Biochemist: The target is a DNA-entry nuclease from an unclassified Paenibacillus: MPAVEEAPIEYDKWGRMKYHPDYHFNHKKPYSLKECAYIVQNYRRGDVKNLAFLVGRTEHCLRSKVDYFRKTGKFDQLMKMDIGDWEPIEYEIS

The starting nanobody, numbered sequentially along its chain: QVQLQESGGGLVQAGGSLRLSCAVSGITVSTYNIYWYRQAPGKQRELVAIITSRGNTAYADSAKGRFTISRDNTKNTVYLQMDNLKPEDTAVYYCNARRSGRRYWGQGTQVTVSS

Backbone model:
């Protein structure tokens, strides 16, 4: 296989990084329950840029996921979930 | 041959400091995203800090305000400065380099923080 050309870093009109394979290492990978709770619990702290890098997903995806949790009634459960010392990981591709 | 070699681990009292190094050969470290992960016995390996090829950094909540990731391009080396260490920071620490689907792992360095 020839070498993959490096993708350019692109930003939306709000200055948020669009999907980039080198940064968003969990893009399109399933969410674990502990990750969902981690996202919700840290979303309200106003540091969404840091959160996006840590979980390896775009800021757009995080906003959409949190909106989904609110609309489906999952937000409060996830906010209160005890996830211990769980920290972000890169999921294996299966 | 790409090699990532971690060093700087050891035994330290709580409240102490350590500086981990990830010496890289076979690739240019500044063109990769570099990650520090850690794994404690019986726990899942978890992300601690990132420095991107552009120099942006991010930190896990457990590391914020205590750990600093940095890069020295002339030495092709990435560092993790760990201050105010706690027993829960005890783990094997790994560096990882990632670019365009390529990834390389170091063998790890043990950090042990006694109370």
């Amino acid at each position: 296989m020839p070498a993959v050309e490096e993708a350019p870093i692109e930003y939306d009109k709000w200055g948020r990084m669009k999907y980039h394979p080198d940064y968003h290492f969990n893009h399109k990978k399933p969410y674990s329950l502990k990750e969902c709770a981690y996202i919700v619990q840290n979303y309200r702290r106003g540091d969404v840029k840091n959160l996006a890098f840590l979980v390896g997903r775009t800021e757009h995806c995080l906003r959409s996921k949190v909106d989904y949790f609110r609309k489906t009634g999952k937000f409060d459960q996830l906010m209160k979930m005890d996830i211990g010392d769980w920290e972000p990981i890169e999921y294996e591709i299966s | 041959q790409v090699q990532l070699q971690e060093s700087g681990g050891g035994l330290v009292q709580a409240g102490g400091s350590l500086r981990l190094s990830c010496a890289v050969s076979g690739i240019t470290v500044s063109t990769y995203n570099i990650y520090w992960y850690r794994q404690a016995p019986g726990k899942q390996r978890e992300l601690v800090a990132i420095i991107t090829s552009r120099g942006n950094t991010a930190y896990a909540d457990s590391a914020k305000g205590r750990f600093t990731i940095s890069r020295d391009n002339t030495k092709n080396t990435v560092y993790l400065q760990m201050d105010n260490l706690k027993p829960e920071d005890t783990a094997v620490y790994y560096c990882n380099a990632r670019r365009s689907g390529r990834r390389y792992w170091g063998q790890g360095t043990q950090v042990t923080v006694s109370s």

Structural biologist: Every structure and binding effect here is computed, not measured.

Biochemist: Round one combines Y32K in CDR1, S53R and N56E in CDR2, and R98L in CDR3. Tyr32 has no stable contact, Ser53 hydrogen-bonds to target Tyr23, Asn56 grazes target Phe53, and Arg98 pairs with target Glu90. True or false: variant and starting design bind about equally?

Structural biologist: False; the variant is predicted to bind better and becomes the parent. Lys32 and Glu56 form salt bridges with target Glu6 and Lys49, respectively. Glu56 also rests against target Phe53, Arg53 against Ile9, and Leu98 against Asp22 and Phe25. Complementary charges and added packing probably outweigh the lost contacts, though no single mutation can take the credit.

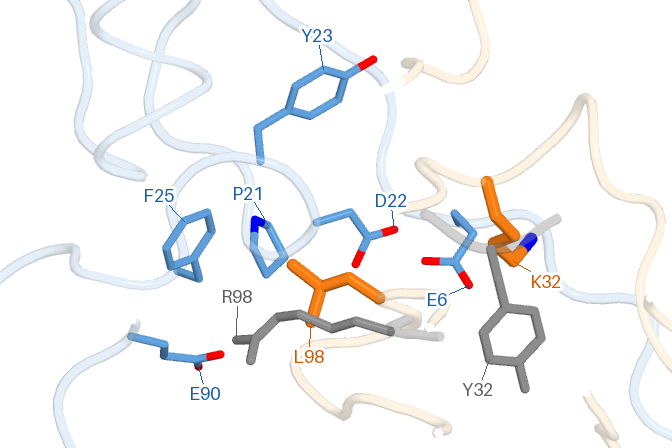
R98L and Y32K near target Glu6, Asp22, Phe25 and Glu90, with old side chains gray, new ones orange and target residues blue. Only one of the repeated predictions is pictured each time, with dashes for its possible hydrogen bonds; only those that persist from model to model count as bonds in the text.

Biochemist: Next come Y35F in CDR1, Y59M in CDR2, and S100E and G101S in CDR3. Tyr35 and Ser100 hydrogen-bond to target Asp22, Tyr35 also lies against target Phe25, and Tyr59 and Gly101 make only glancing contact. Would this variant bind better or worse?

Structural biologist: Worse, by prediction. Phe35 keeps the packing but lacks the hydroxyl that bonded to the target backbone. Glu100 keeps its backbone bond but brings negative charge near target Asp22. Either could hurt, despite a new salt bridge from binder Arg53 to that aspartate.

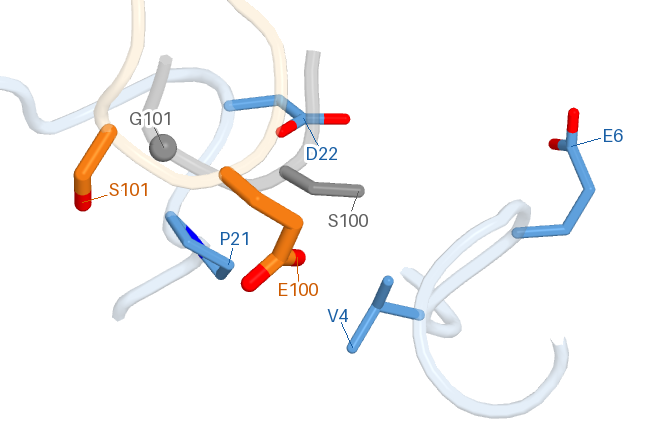
S100E and G101S near target Glu6, Pro21 and Asp22.

Biochemist: Now Y35F with R53T, R54S and R103T. Tyr35 holds target Asp22 and Phe25. In CDR2, Arg53 contacts target Ile9 and Arg54 hydrogen-bonds to target Tyr11; in CDR3, Arg103 pairs with target Glu90. Is binding enhanced?

Structural biologist: No, predicted binding is greatly diminished, and no reliable pose emerges. Removing three arginines plausibly costs both reach and attraction to the target's acidic residues.

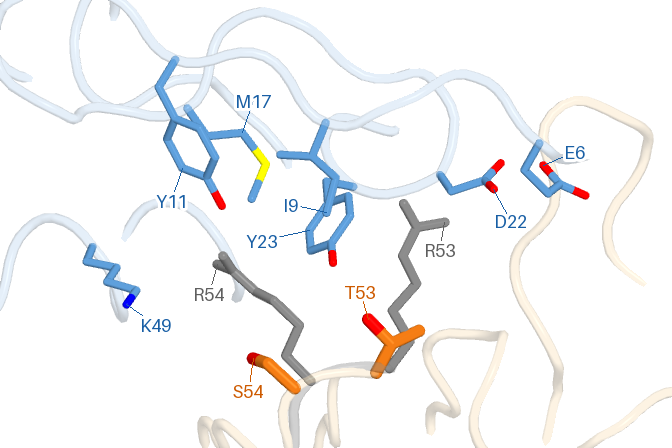
R53T and R54S laid onto the parent's pose, near target Ile9, Tyr11 and Asp22.

Biochemist: What is the verdict on K32R, R54Y, R99F and R103Q? Lys32 pairs with target Glu6, Arg99 in CDR3 brushes target Asp22, and Arg54 and Arg103 hold target Tyr11 and Glu90.

Structural biologist: Strongly detrimental in the prediction, with no trustworthy placement. Binder Arg54 and Arg103 are again both gone, which makes their loss suspect without isolating either.

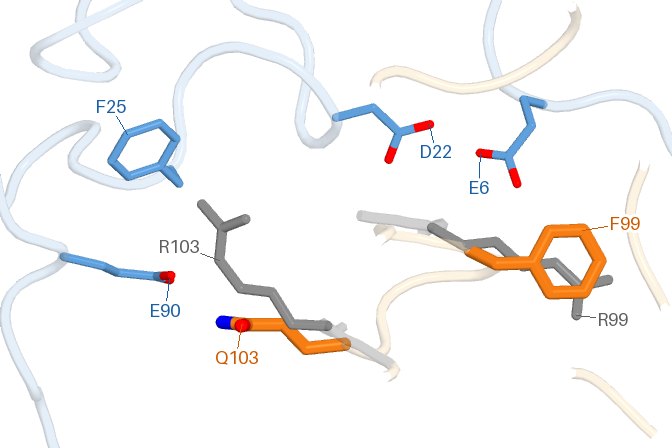
R103Q and R99F laid onto the parent's pose, near target Asp22 and Glu90.

Biochemist: T57D changes a CDR2 residue that only skims target Asn50. Is this a poorer binder?

Structural biologist: No, it is predicted to be equivalent, so the parent stays. Asp57 skims the same residue, apparently too peripheral for its charge to matter.

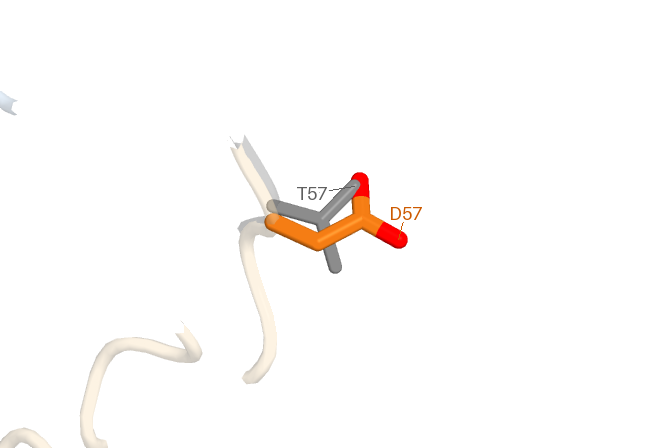
T57D, with no target residue close enough to draw.

Biochemist: Take R53S, E56I, A58N and G101N. On the target, Arg53 contacts Ile9, Glu56 holds Lys49 and Phe53, CDR2's Ala58 sits against Phe53 and Leu54, and Gly101 grazes Pro21 and Asp22. Is binding unchanged?

Structural biologist: No, computed binding falls sharply and the nanobody docks differently. Ser53 has no steady partner and Ile56 only light contacts, while Asn58 meets target Tyr23 and Phe53, and Asn101 bonds to target Glu92. These contacts seem poor compensation for disrupting CDR2.

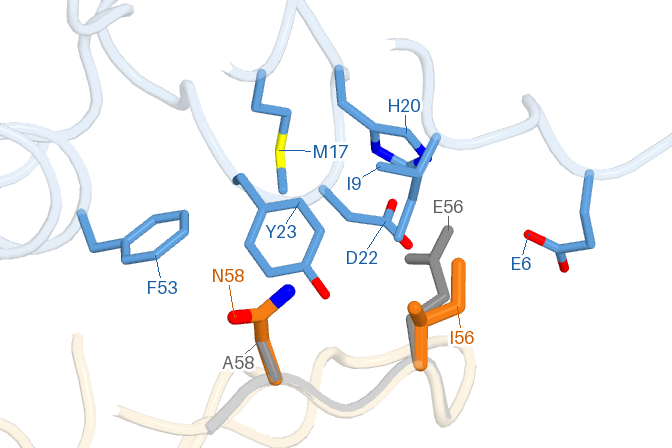
A58N and E56I near target Ile9, Tyr23 and Phe53, with the parent laid onto the new pose.

Biochemist: R103K alone swaps the residue that packs and pairs with target Glu90. My claim is that variant and parent bind about equally.

Structural biologist: False; the variant is predicted to bind far worse. Lys103 keeps both interactions, although binder Ala58 loses contact with target Phe53. The contacts don't explain so large a drop, but charge alone seems insufficient here.

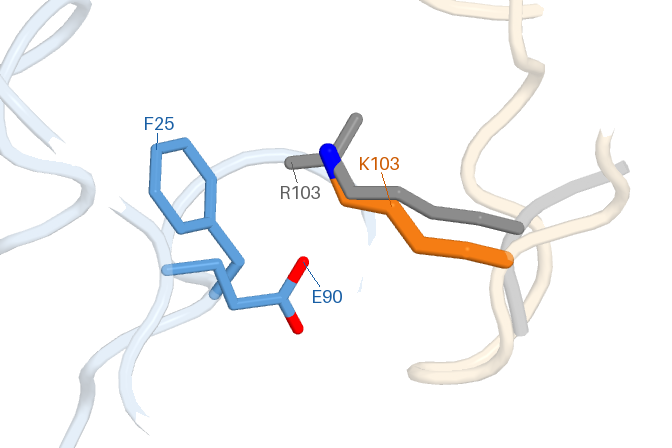
R103K near target Phe25 and Glu90.

Biochemist: R53N replaces the arginine that rests against target Ile9. Would the nanobody bind better or worse afterward?

Structural biologist: Much worse, the model suggests. Asn53 hydrogen-bonds to target Tyr23, as the original serine did, but leaves Ile9. Elsewhere, binder Ala58 and Asp61 lose contacts, and binder Glu46 sits near the like-charged target Glu87. A short neutral side chain probably cannot replace arginine's reach and charge.

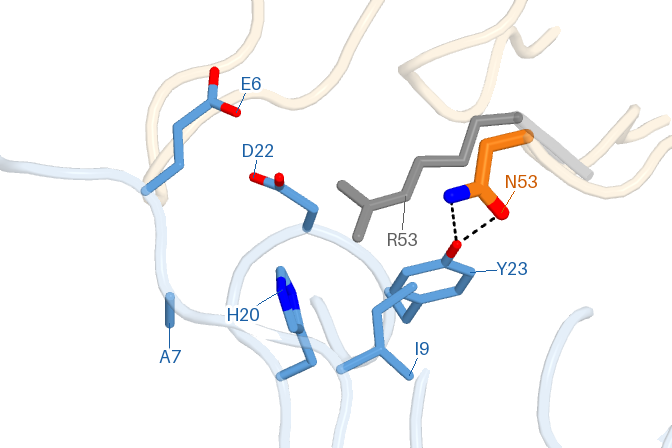
R53N near target Ile9, Asp22 and Tyr23.

Biochemist: E56Q alters the glutamate that pairs with target Lys49 and lies against target Phe53. Does it enhance binding?

Structural biologist: No, expected binding is much diminished, and the pose changes. Gln56 instead contacts target Ile9 and hydrogen-bonds to target His20. Glutamine is nearly the same size, so the missing charge is the likely cause.

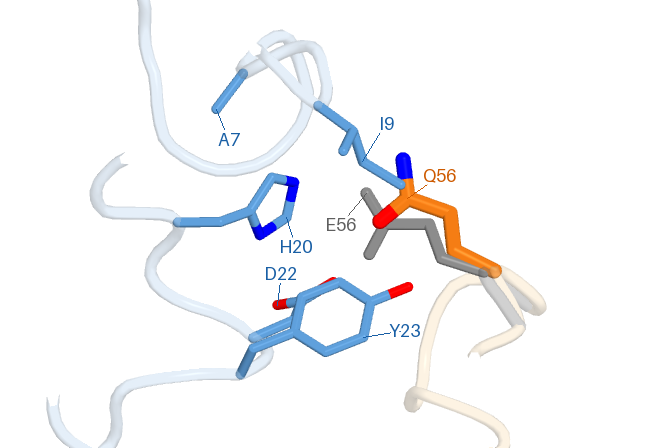
E56Q near target Ile9 and His20, with the parent laid onto the new pose.

Biochemist: Your verdict on N33V, Y35W, T52F and R54E? In CDR1, Asn33 and Tyr35 both bond to the backbone of target Asp22. In CDR2, Thr52 nestles against target Tyr23 and Phe53, and Arg54 bonds to target Tyr11.

Structural biologist: Predicted to be severely detrimental, with no convincing complex. Valine cannot make asparagine's side-chain bond, the larger rings may crowd the interface, and a charge is reversed. Their separate effects are unknown.

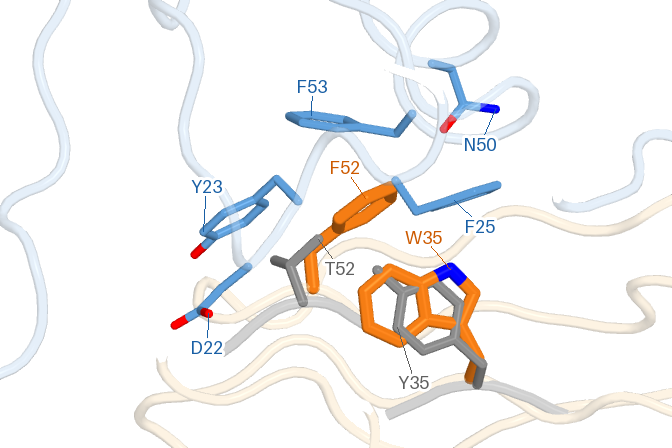
Y35W and T52F near target Asp22, Tyr23, Phe25 and Phe53.

Biochemist: Consider Y35W, E56D, G101A and R103K. Tyr35 holds target Asp22 and Phe25, Gly101 touches only lightly, and Glu56 and Arg103 pair with target Lys49 and Glu90. A poorer binder?

Structural biologist: Yes, far poorer by prediction, without a dependable pose, although every charge is preserved. R103K already fares badly alone, so this says little about the other three.

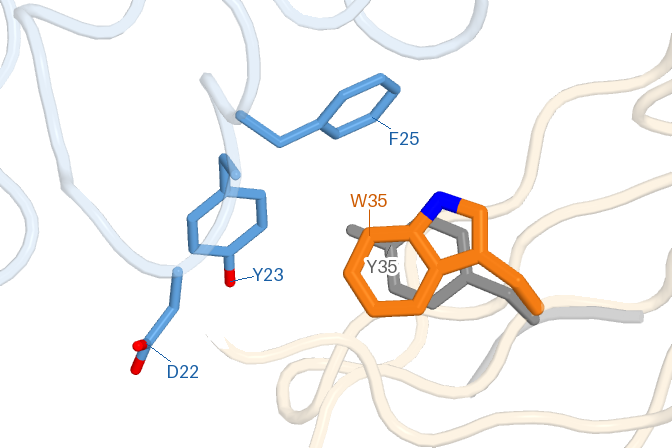
Y35W near target Asp22, Tyr23 and Phe25.

Biochemist: Do Y35F, I50L, L98Y and S100R leave binding unchanged? Tyr35, Leu98 and Ser100 all meet target Asp22, the first two also touch target Phe25, and CDR2's Ile50 covers target Phe53 and Leu54.

Structural biologist: No, modelled binding drops steeply. Tyr98 adds target Pro21 and Arg100 keeps its backbone bond, but Phe35 loses its hydrogen bond and Leu50 loses target Leu54. The binder's framework also gives up contacts with target Glu87 and Pro88, suggesting a poorer overall fit.

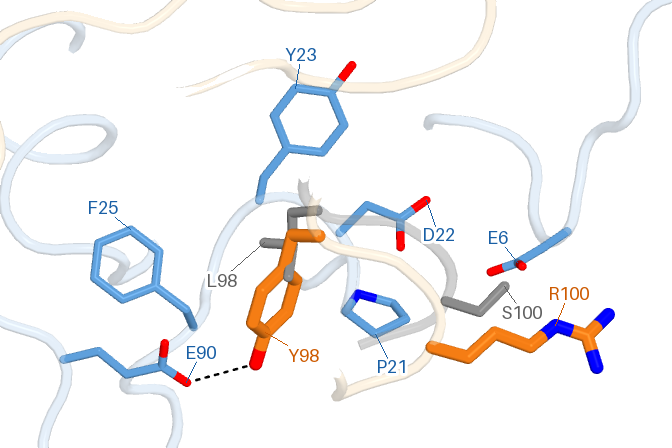
L98Y and S100R near target Pro21, Asp22 and Phe25.

Biochemist: Then Y35I, I50T, R54D and R99D. On the target, Tyr35 holds Asp22 and Phe25, Ile50 covers Phe53 and Leu54, Arg54 bonds to Tyr11, and Arg99 grazes Asp22. True or false: binding stays about equal?

Structural biologist: False; it is predicted to be far worse, and the placement is uncertain. Smaller side chains probably weaken the packing, while two new aspartates may be repelled by the acidic region around target Asp22.

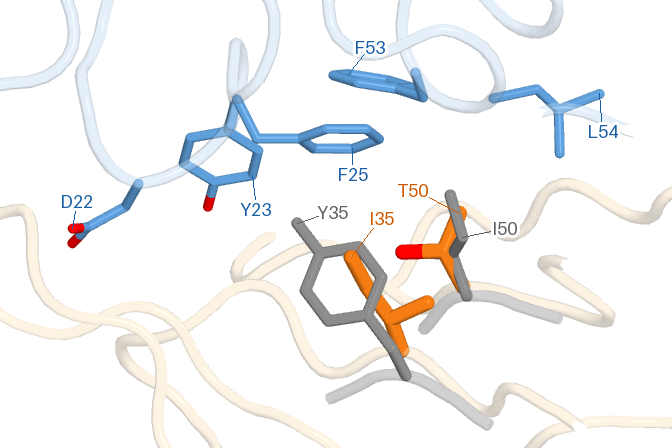
Y35I and I50T near target Asp22, Phe25, Phe53 and Leu54.

Biochemist: E56S revisits the partner of target Lys49 and Phe53. Better or worse?

Structural biologist: Far worse, in the prediction. The nanobody adopts a different pose, with Ser56 against target Tyr23. As with glutamine, the salt bridge is gone, supporting the inference that this parent depends on it.

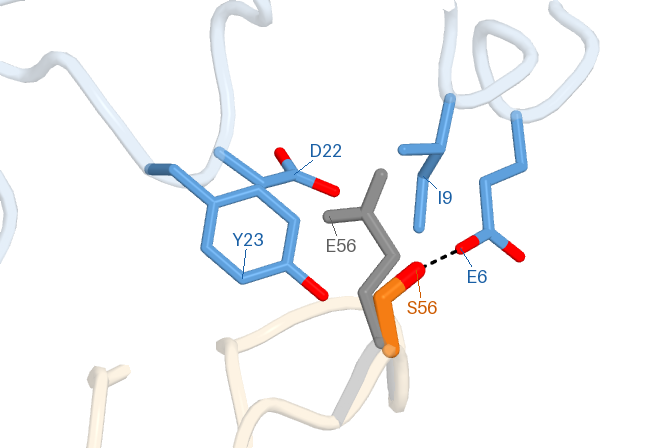
E56S near target Ile9 and Tyr23, with the parent laid onto the new pose.

Biochemist: Do A58Q, R99N, S100K and G101A enhance binding? Ala58 fits against target Phe53 and Leu54, Ser100 bonds to target Asp22 through its backbone, and Arg99 and Gly101 brush that aspartate.

Structural biologist: No, computed binding is greatly diminished, in an altered pose. Gln58 meets target Tyr23 and Phe53, Asn99 and Lys100 lack stable contacts, and Ala101 skims the region around target Glu90. A larger polar residue at binder position 58 may not fit, though neither A58Q nor A58N appears alone.

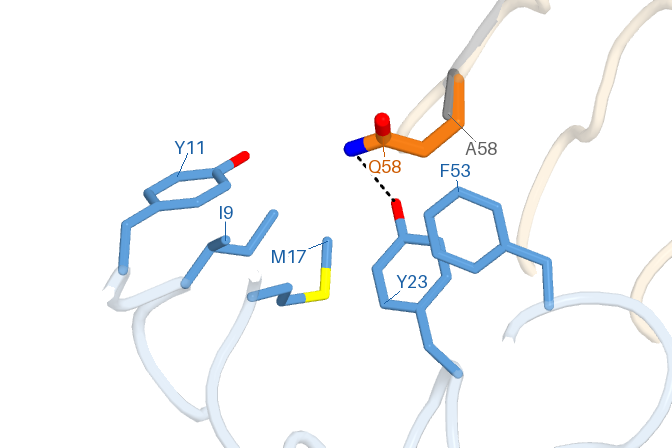
A58Q near target Tyr23 and Phe53, with the parent laid onto the new pose.

Biochemist: R99Y replaces the CDR3 arginine that just grazes target Asp22. Verdict?

Structural biologist: Predicted to be beneficial, so this becomes the parent. Tyr99 itself still only grazes that aspartate, but binder Arg53 gains a salt bridge to it. Removing a competing positive charge may help Arg53 settle there. That is tentative, since the same bridge appears in round two's lower-ranked variant.

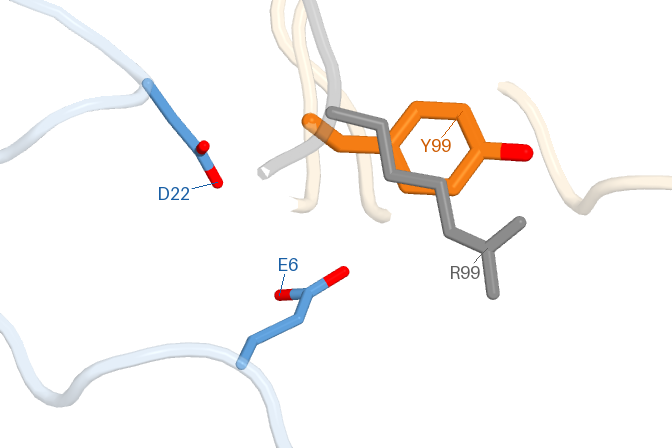
R99Y near target Glu6 and Asp22.

Biochemist: Now R53S, E56I, A58P and G101N. On the target, Arg53 pairs with Glu6 and Asp22 and contacts Ile9, Glu56 holds Lys49 and Phe53, Ala58 meets Phe53 and Leu54, and Gly101 brushes Asp22. Is this a poorer binder?

Structural biologist: Yes, predicted to be much poorer, with no credible docking, so the parent stays. CDR2 loses the charges behind its salt bridges, and proline may distort its backbone.

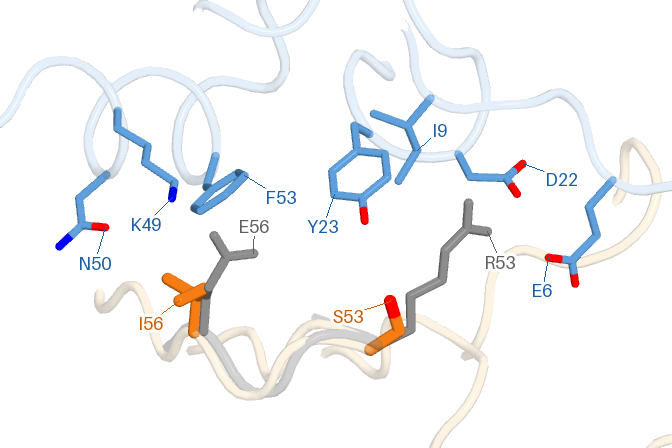
R53S and E56I laid onto the parent's pose, near target Glu6, Asp22, Lys49 and Phe53.

Biochemist: Which design comes out best?

Structural biologist: The one carrying Y32K, S53R, N56E, R98L and R99Y. It is predicted to bind far better than the start, with moderate confidence in the interface.

Its sequence: QVQLQESGGGLVQAGGSLRLSCAVSGITVSTKNIYWYRQAPGKQRELVAIITRRGETAYADSAKGRFTISRDNTKNTVYLQMDNLKPEDTAVYYCNALYSGRRYWGQGTQVTVSS

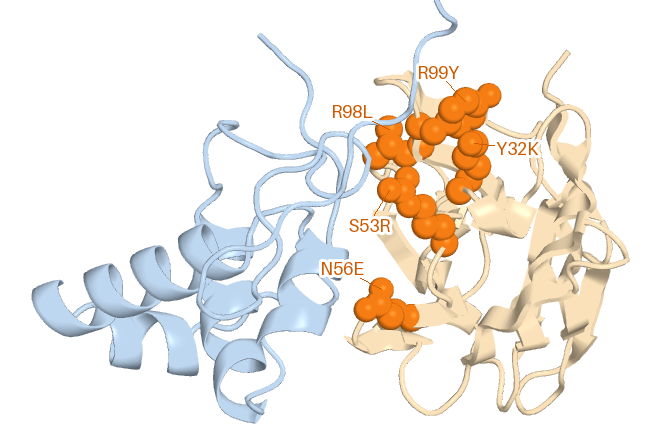
The final complex, with the target pale blue, the binder pale orange and side chains that differ from the start as orange spheres.

Biochemist: So what does this target want from a binder?

Structural biologist: The predictions favor well-placed charges around a snug patch of packing. Single mutations give the firmest support: arginine at binder position 53 for target Glu6, Asp22 and Ile9, glutamate at 56 for target Lys49, arginine at 103 for target Glu90, and tyrosine over arginine at 99.

Grouped mutations and contacts suggest keeping binder Lys32 for target Glu6, Arg54 for target Tyr11, and Asn33 and Tyr35 for the backbone of target Asp22. Nonpolar binder Ile50 and Ala58 suit target Phe53 and Leu54, and Leu98 suits target Phe25. The binder's framework contributes too, with Lys43, Leu47, Asp61 and Ser62 gripping the target loop from Asp85 to Pro88.

Binder position 57 tolerates aspartate, but the predictions argue against neutralizing 53 or 56, using lysine at 103 and, less certainly, losing Tyr35's hydroxyl or enlarging Ala58.